A phenylalanine stands out on one helix of the target, an SCP2 domain-containing protein from Bacillaceae. Beside it runs a nonpolar patch rich in leucines, bordered by a tyrosine and several charged side chains. The binder is a 65-residue minibinder that lays two helices over this site. All structures and changes in binding described here are predictions, and none has been measured.

Target sequence: MIIEKLTKLKHQIEVREDLLPLCNDKRLKVFIEWGDAHFDLHIDRSSLTTPASKPYGILHIRTDEQTLQELLDGEVQLRSIRKQQVVDGDYQHILLVEALLFLGGKGSL

Starting binder: SSARERELLAFLDSIDEDDRRLEREGKPSKEGMRLFRKVAREFRRVMEAVIRIGRREAARAAANQ

A model of the two together, with the target as the first chain:
Amino acid sequence: MIIEKLTKLKHQIEVREDLLPLCNDKRLKVFIEWGDAHFDLHIDRSSLTTPASKPYGILHIRTDEQTLQELLDGEVQLRSIRKQQVVDGDYQHILLVEALLFLGGKGSL
Amino acid sequence: SSARERELLAFLDSIDEDDRRLEREGKPSKEGMRLFRKVAREFRRVMEAVIRIGRREAARAAANQ
Repeated sequence: MIIEKLTKLKHQIEVREDLLPLCNDKRLKVFIEWGDAHFDLHIDRSSLTTPASKPYGILHIRTDEQTLQELLDGEVQLRSIRKQQVVDGDYQHILLVEALLFLGGKGSL
Repeated sequence: SSARERELLAFLDSIDEDDRRLEREGKPSKEGMRLFRKVAREFRRVMEAVIRIGRREAARAAANQ
């Protein structure tokens, strides 16, 4: 269920026109872990003007299955879970991933 | 849909609440607050584009019925 939703989100990032403004010119590696499971979400939509040597931003999310389901359903904010979960990354990347989880987790518009 | 748009606008409002919370707490420097607000403004512009694209697709779908 969760893996299926995350795989669908990964595909939607590549194809949904309304998500392109969020992902354009982004280089970000997102590592998501829950229980014994993990998922790597890779956002690399570099433009021709982005140097090939530019390092990736990194966002680590270590959480549990229930919290991740709530994130995917838009019931909690990634910004709000930092106390009991590992959310390590820049604010701009946290907002980006929160928006992607919210938009992708609720399906298409 | 108006429900989806309301949710996206509420998401943007939550960022304004972060601004107010950070200012109340007094933890970020002046430069830290400038960076936060720059990121928030840029993100808002992006989210507004997402909303416009969603409206366009909904109008296109309605015209095809």

That phenylalanine is target F102, and the binder meets it with E7 and L8 of helix 1. Each variant is compared with the reference, the best design so far, which at first is the starting binder.

What happens with P28L/A49Y? Binder P28, in the loop between the helices, has no lasting contact with the target, while A49 in helix 2 rests on target P21. The predicted effect is strongly positive, and this variant becomes the reference. L28 packs against target Y91 and Y49 against target D18. Binder D18 and R21 also gain contacts with Y91, and binder F11 reaches F102, although binder V39 leaves target Q92. The larger side chains probably cover more of the target, but this pair alone cannot show which matters more.

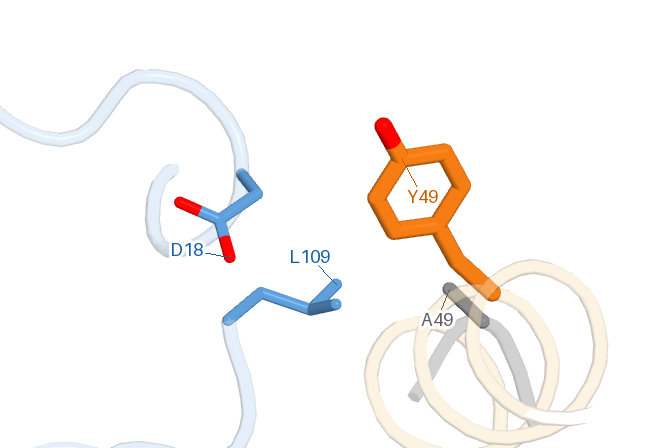
A49Y near target D18 and L109, with the old binder laid onto the new pose, the old side chain in gray, the new one in orange and target residues in blue. The close-ups each come from a single predicted structure, whose polar contacts are dashed; the text follows the consensus of the predictions, so the two can differ.

How do two tyrosines in helix 1, R4Y/F11Y, fare? In the reference, R4 lies against target K106, and F11 against target E98, A99 and F102. The predicted effect is strongly negative, so the reference stays. Y4 touches target L103, while Y11 contacts target Q77, E98 and F102 and hydrogen-bonds to E98. That new bond evidently does not ensure a better design, and the contacts do not reveal which mutation is responsible.

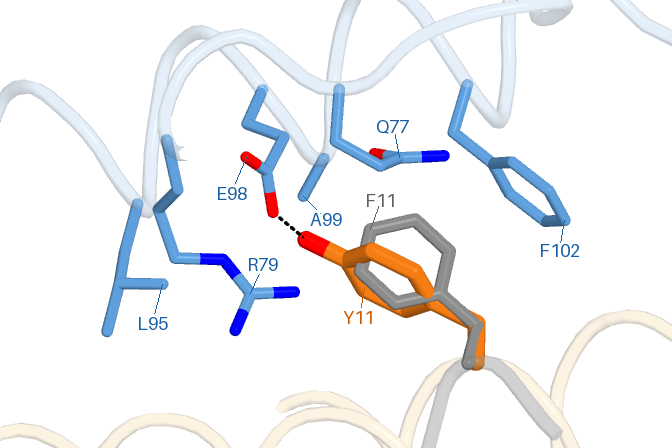
F11Y among target Q77, R79, L95, E98, A99 and F102.

What does a charge reversal in helix 2, R45E, do where the arginine leans on target P21? Its predicted effect is large and negative, and it is dropped. E45 finds no stable partner and the binder shifts, gaining contacts with target L103, Q92 and L95 while binder R21, L22 and L28 all lose target Y91. The cost may come from this rearrangement more than from the lost contact with P21.

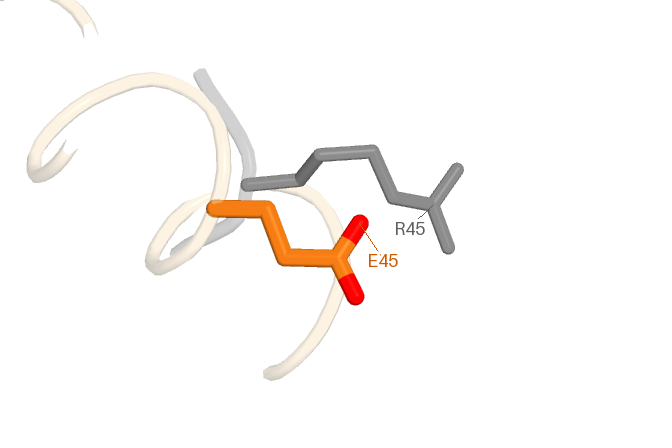
R45E, with the old binder laid onto the new pose and no target residue close enough to be drawn.

What comes of V50L, which lengthens a helix 2 side chain that sits against target L109? The predicted effect is positive, and V50L joins the reference. The leucine only grazes target D18 and L103, so the contacts do not explain the gain. Leucine generally suits a helix better than valine does, which may contribute.

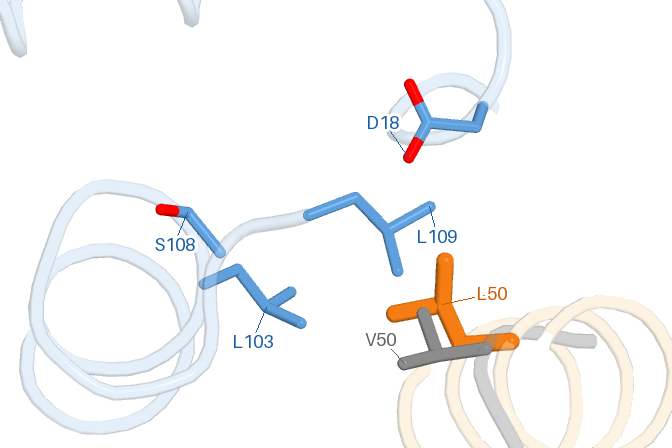
V50L beside target D18, L103, S108 and L109.

How does the design respond to A40Q, at a helix 2 alanine that just brushes target L95? The predicted effect is strongly negative, and alanine stays. The variant cannot be placed on the target with confidence, so there are no new contacts to interpret and the cause remains uncertain.

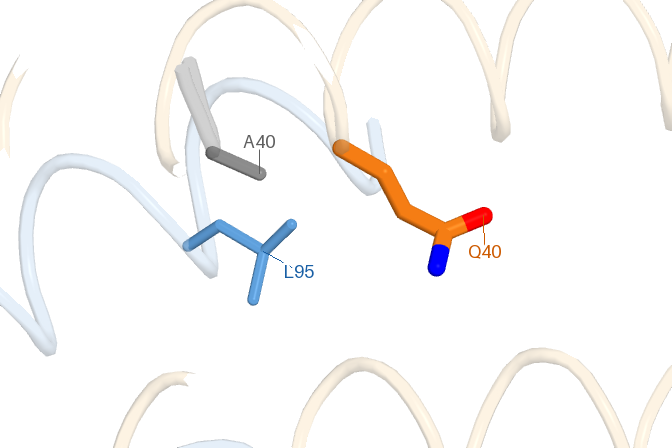
A40Q shown with target L95.

What if F43I replaces the helix 2 ring that lies on target L22, A99 and L103? Here the predicted effect is positive, and the mutation is carried forward. I43 packs against target L22, L95 and A99. Binder V39 regains target Q92, and binder M47 picks up target L103 as binder V46 lets it go. A smaller nonpolar side chain may allow the helix to settle more comfortably onto the leucine patch.

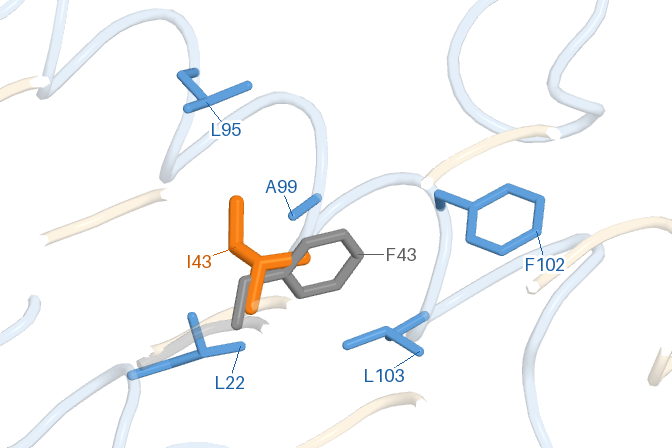
F43I among target L22, L95, A99, F102 and L103.

What follows from R21L, given that this helix 1 arginine hydrogen-bonds to target Y91? The predicted effect is neutral, and the reference keeps its arginine. Leucine cannot form the bond and makes no persistent target contact. The bond therefore seems dispensable, perhaps because other binder residues already surround Y91.

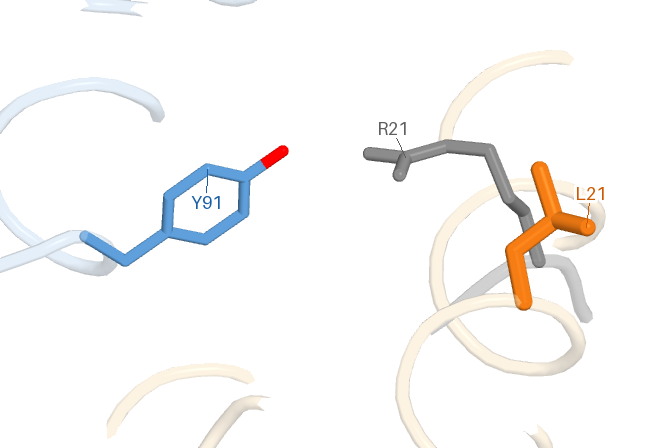
R21L shown with target Y91.

What about F11W/M47R, with one mutation in each helix? Binder F11 covers target E98, A99 and F102, and binder M47 lies against target F102 and L103. The pair has a negative predicted effect, and neither mutation is kept. W11 hydrogen-bonds to target E98 and touches A99, F102 and L103, whereas R47 has no lasting partner. Binder V46 picks up target D18, L19 and L103. A charge in place of methionine plausibly suits this nonpolar patch poorly, though the two mutations are not separated here.

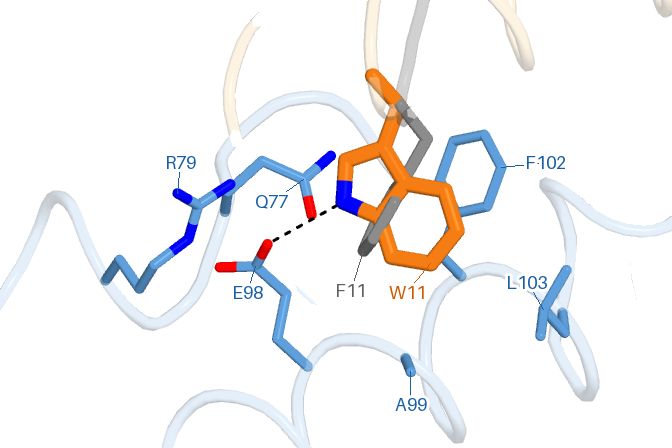
F11W among target Q77, R79, E98, A99, F102 and L103.

How does Y49Q compare, swapping the helix 2 ring that rests on target D18 for a flexible amide? Predicted binding is about the same, so the reference is unchanged. Q49 has no steady partner, while binder L50 now packs against target D18. Either the neighbor compensates or the tyrosine contact is worth little.

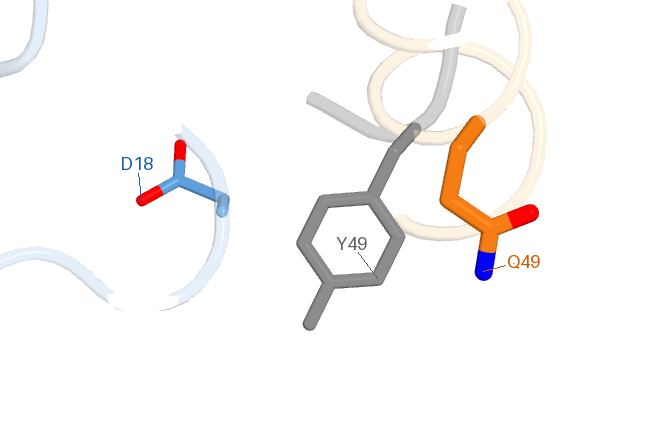
Y49Q shown with target D18.

What happens when I43V trims one carbon from the helix 2 side chain that meets target L22, L95 and A99? The predicted effect is negligible, and isoleucine remains. V43 holds on to target L22 and A99 but no longer reaches L95. Elsewhere, binder R4 settles against target G107 and hydrogen-bonds to its backbone. Position 43 appears to accept either of these compact, branched side chains, with or without the contact to L95.

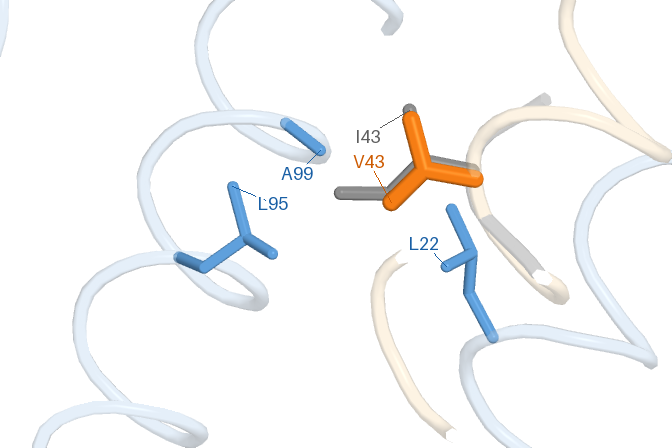
I43V beside target L22, L95 and A99.

What does removing two acids from helix 1 with E7K/D18N do? Binder E7 lies along target F102 and K106, while binder D18 forms a salt bridge with target R79 and both touches and hydrogen-bonds to target Y91. Together they have a neutral predicted effect and are not adopted. K7 still meets F102, and N18 stays against Y91 and hydrogen-bonds to both R79 and Y91. Binder R4 gains target S108, and binder R21 loses its bond to Y91. An amide of nearly the same shape as aspartate may preserve enough of the polar network to do without the salt bridge.

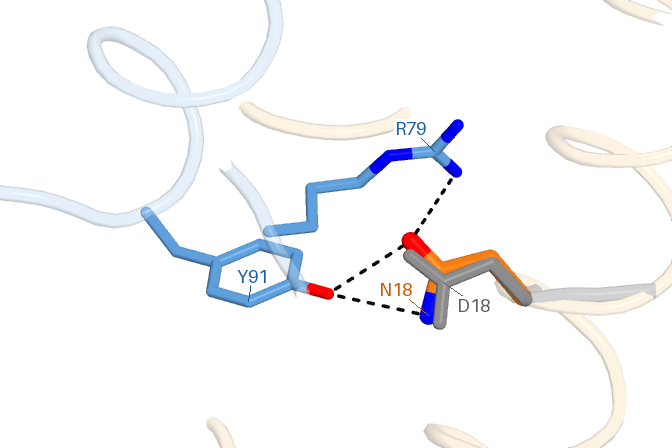
Binder D18N beside target R79 and Y91.

How does R4Y behave on its own, now that this helix 1 arginine rests on target L109? Little changes in predicted binding, and the reference stands. Y4 lies against target F102 and G107, apparently an even trade. This points toward F11Y as the source of the large loss with R4Y/F11Y. It is only an inference, since the reference has changed in between and the two tyrosines could also interfere with each other.

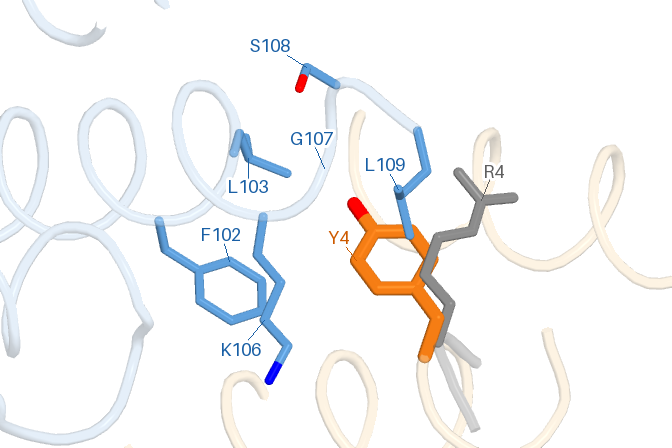
R4Y near target F102, L103, K106, G107, S108 and L109.

What does A40E bring to the helix 2 position where alanine lightly touches target L95? The predicted effect is neutral, so alanine is retained. E40 makes the same glancing contact with L95. Glutamate and glutamine are close in size, so bulk alone is unlikely to account for the large loss with A40Q. The contacts do not explain why the two differ.

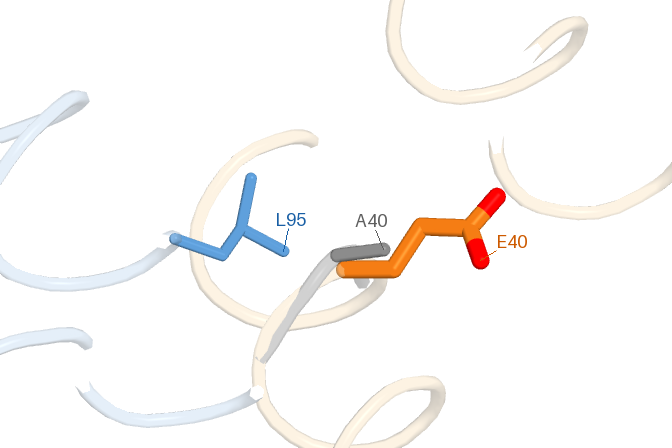
A40E shown with target L95.

What if Y49A takes the ring off target D18 and restores the starting alanine in helix 2? The variant is predicted to bind about as well as the reference, which keeps Y49. A49 has no regular contact with the target, and binder R4 gains a hydrogen bond to the backbone of target L109. Since both glutamine and alanine can stand in for the tyrosine, the large gain from P28L/A49Y probably owes more to the loop leucine on target Y91.

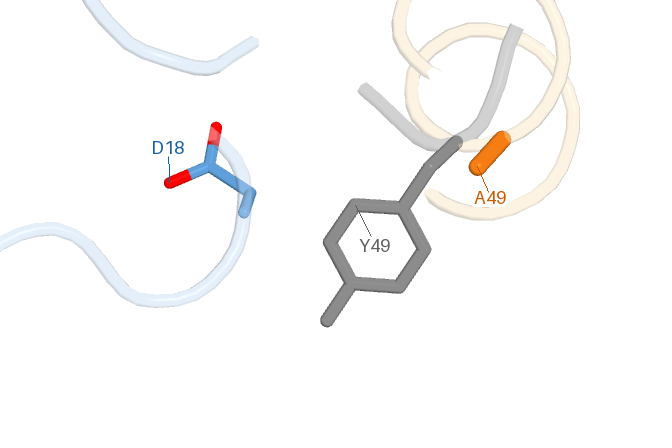
Y49A shown with target D18.

How does helix 1 take two larger side chains, F11W/S14Y? F11 sits on target E98, A99 and F102, and S14 hydrogen-bonds to target R79. There is no clear predicted effect, and the pair is set aside. W11 keeps all three partners and adds target L95, which binder I15 loses. Y14 lies against target Q77 and R79 and hydrogen-bonds to R79 and E98. Binder R4 touches target G107, while binder R21 comes near the like charge of R79, so gains and losses may cancel. Because tryptophan is tolerated here, M47R becomes the likelier cause of the loss with F11W/M47R.

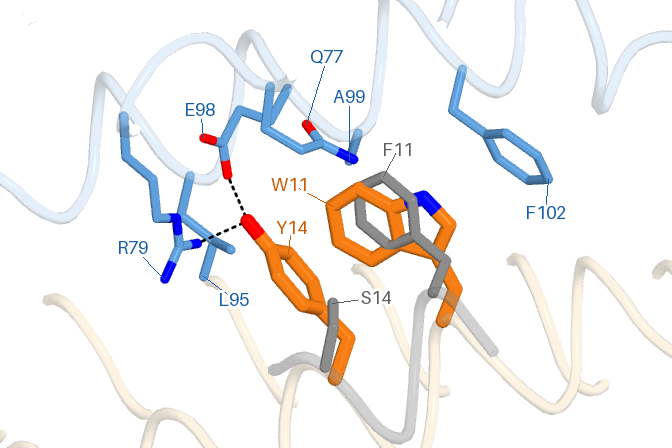
F11W/S14Y among target Q77, R79, L95, E98, A99 and F102.

What results from Y49F, which removes only the hydroxyl from the helix 2 ring on target D18? The predicted effect is neutral, and tyrosine stays. F49 rests on the same aspartate. The hydroxyl seems to contribute little, in keeping with a position that also accepts glutamine and alanine.

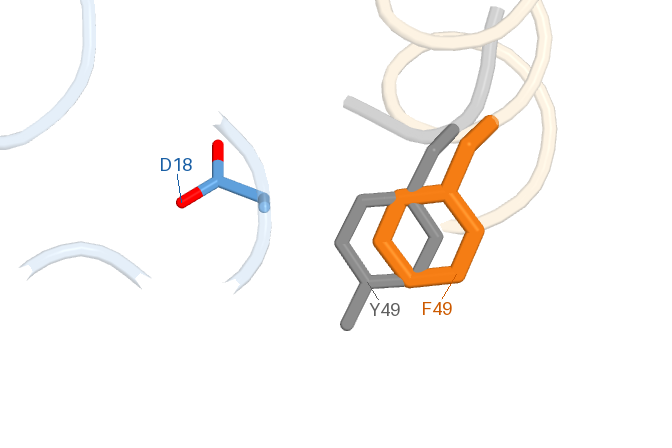
Y49F shown with target D18.

Where does M47V lead, shortening the helix 2 side chain that reaches target F102 and L103? Predicted binding hardly moves, and the reference retains methionine. V47 only skims L103, while binder V46 gains target D18 and binder V39 loses target Q92. Methionine's contacts thus appear expendable. If arginine is harmful at this position, its charge or bulk is a more plausible reason than the missing contacts.

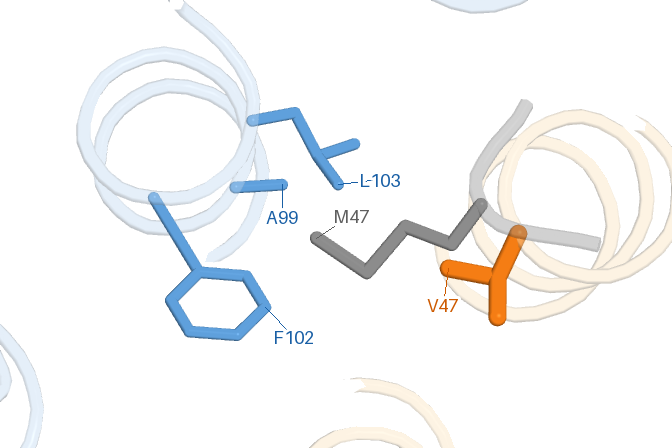
M47V near target A99, F102 and L103.

What happens when F11E/R45F removes a ring from helix 1 and adds one to helix 2? F11 contacts target E98, A99 and F102, while R45 now only grazes target P21. The net predicted effect is neutral, and the reference is unchanged. E11 still touches F102, hydrogen-bonds to target Q77 and forms a salt bridge with target R79, though it lies close to the like charge of E98. F45 packs against P21, and binder S14 gains a hydrogen bond to Q77. The new polar contacts or the new ring may offset the loss of F11, but the pair does not tell them apart.

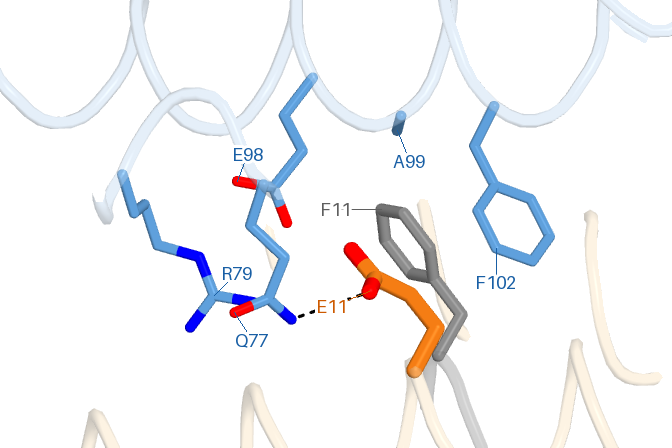
F11E among target Q77, R79, E98, A99 and F102.

The best design overall carries P28L/F43I/A49Y/V50L. Relative to the starting binder the predicted effect is strongly positive, and the interface is modelled with confidence.

Final binder: SSARERELLAFLDSIDEDDRRLEREGKLSKEGMRLFRKVAREIRRVMEYLIRIGRREAARAAANQ

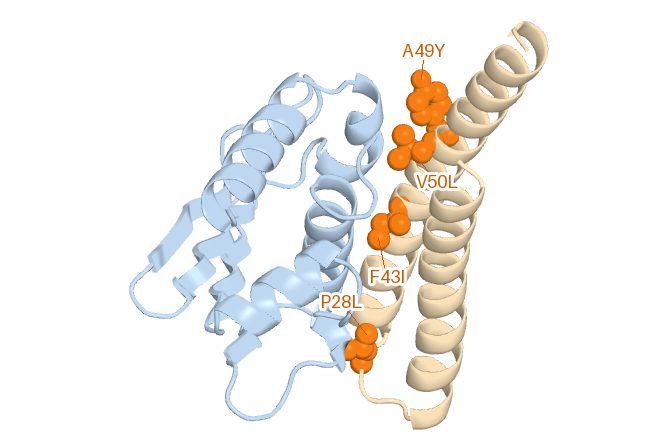
The whole final complex, with the target in pale blue, the binder in pale orange and the side chains that differ from the start as orange spheres.

The predictions favor a binder that covers the target's leucine patch with aliphatic side chains and surrounds target Y91. On helix 2, that means isoleucine or valine over phenylalanine at 43, flanked by V39 and V46, with leucine at 50 and a nonpolar residue at 47. Around Y91, they favor a loop leucine at 28 alongside binder L22 and F36, with a hydrogen-bonding side chain at 18 that also reaches target R79. Binder E7, L8 and F11 cover target F102, although 7 and 11 accept some substitutes in combination. Positions 4, 21 and 49 appear forgiving. The changes to avoid are glutamate at 45, glutamine at 40 and the pairs R4Y/F11Y and F11W/M47R, in which tyrosine at 11 and arginine at 47 are the likelier liabilities.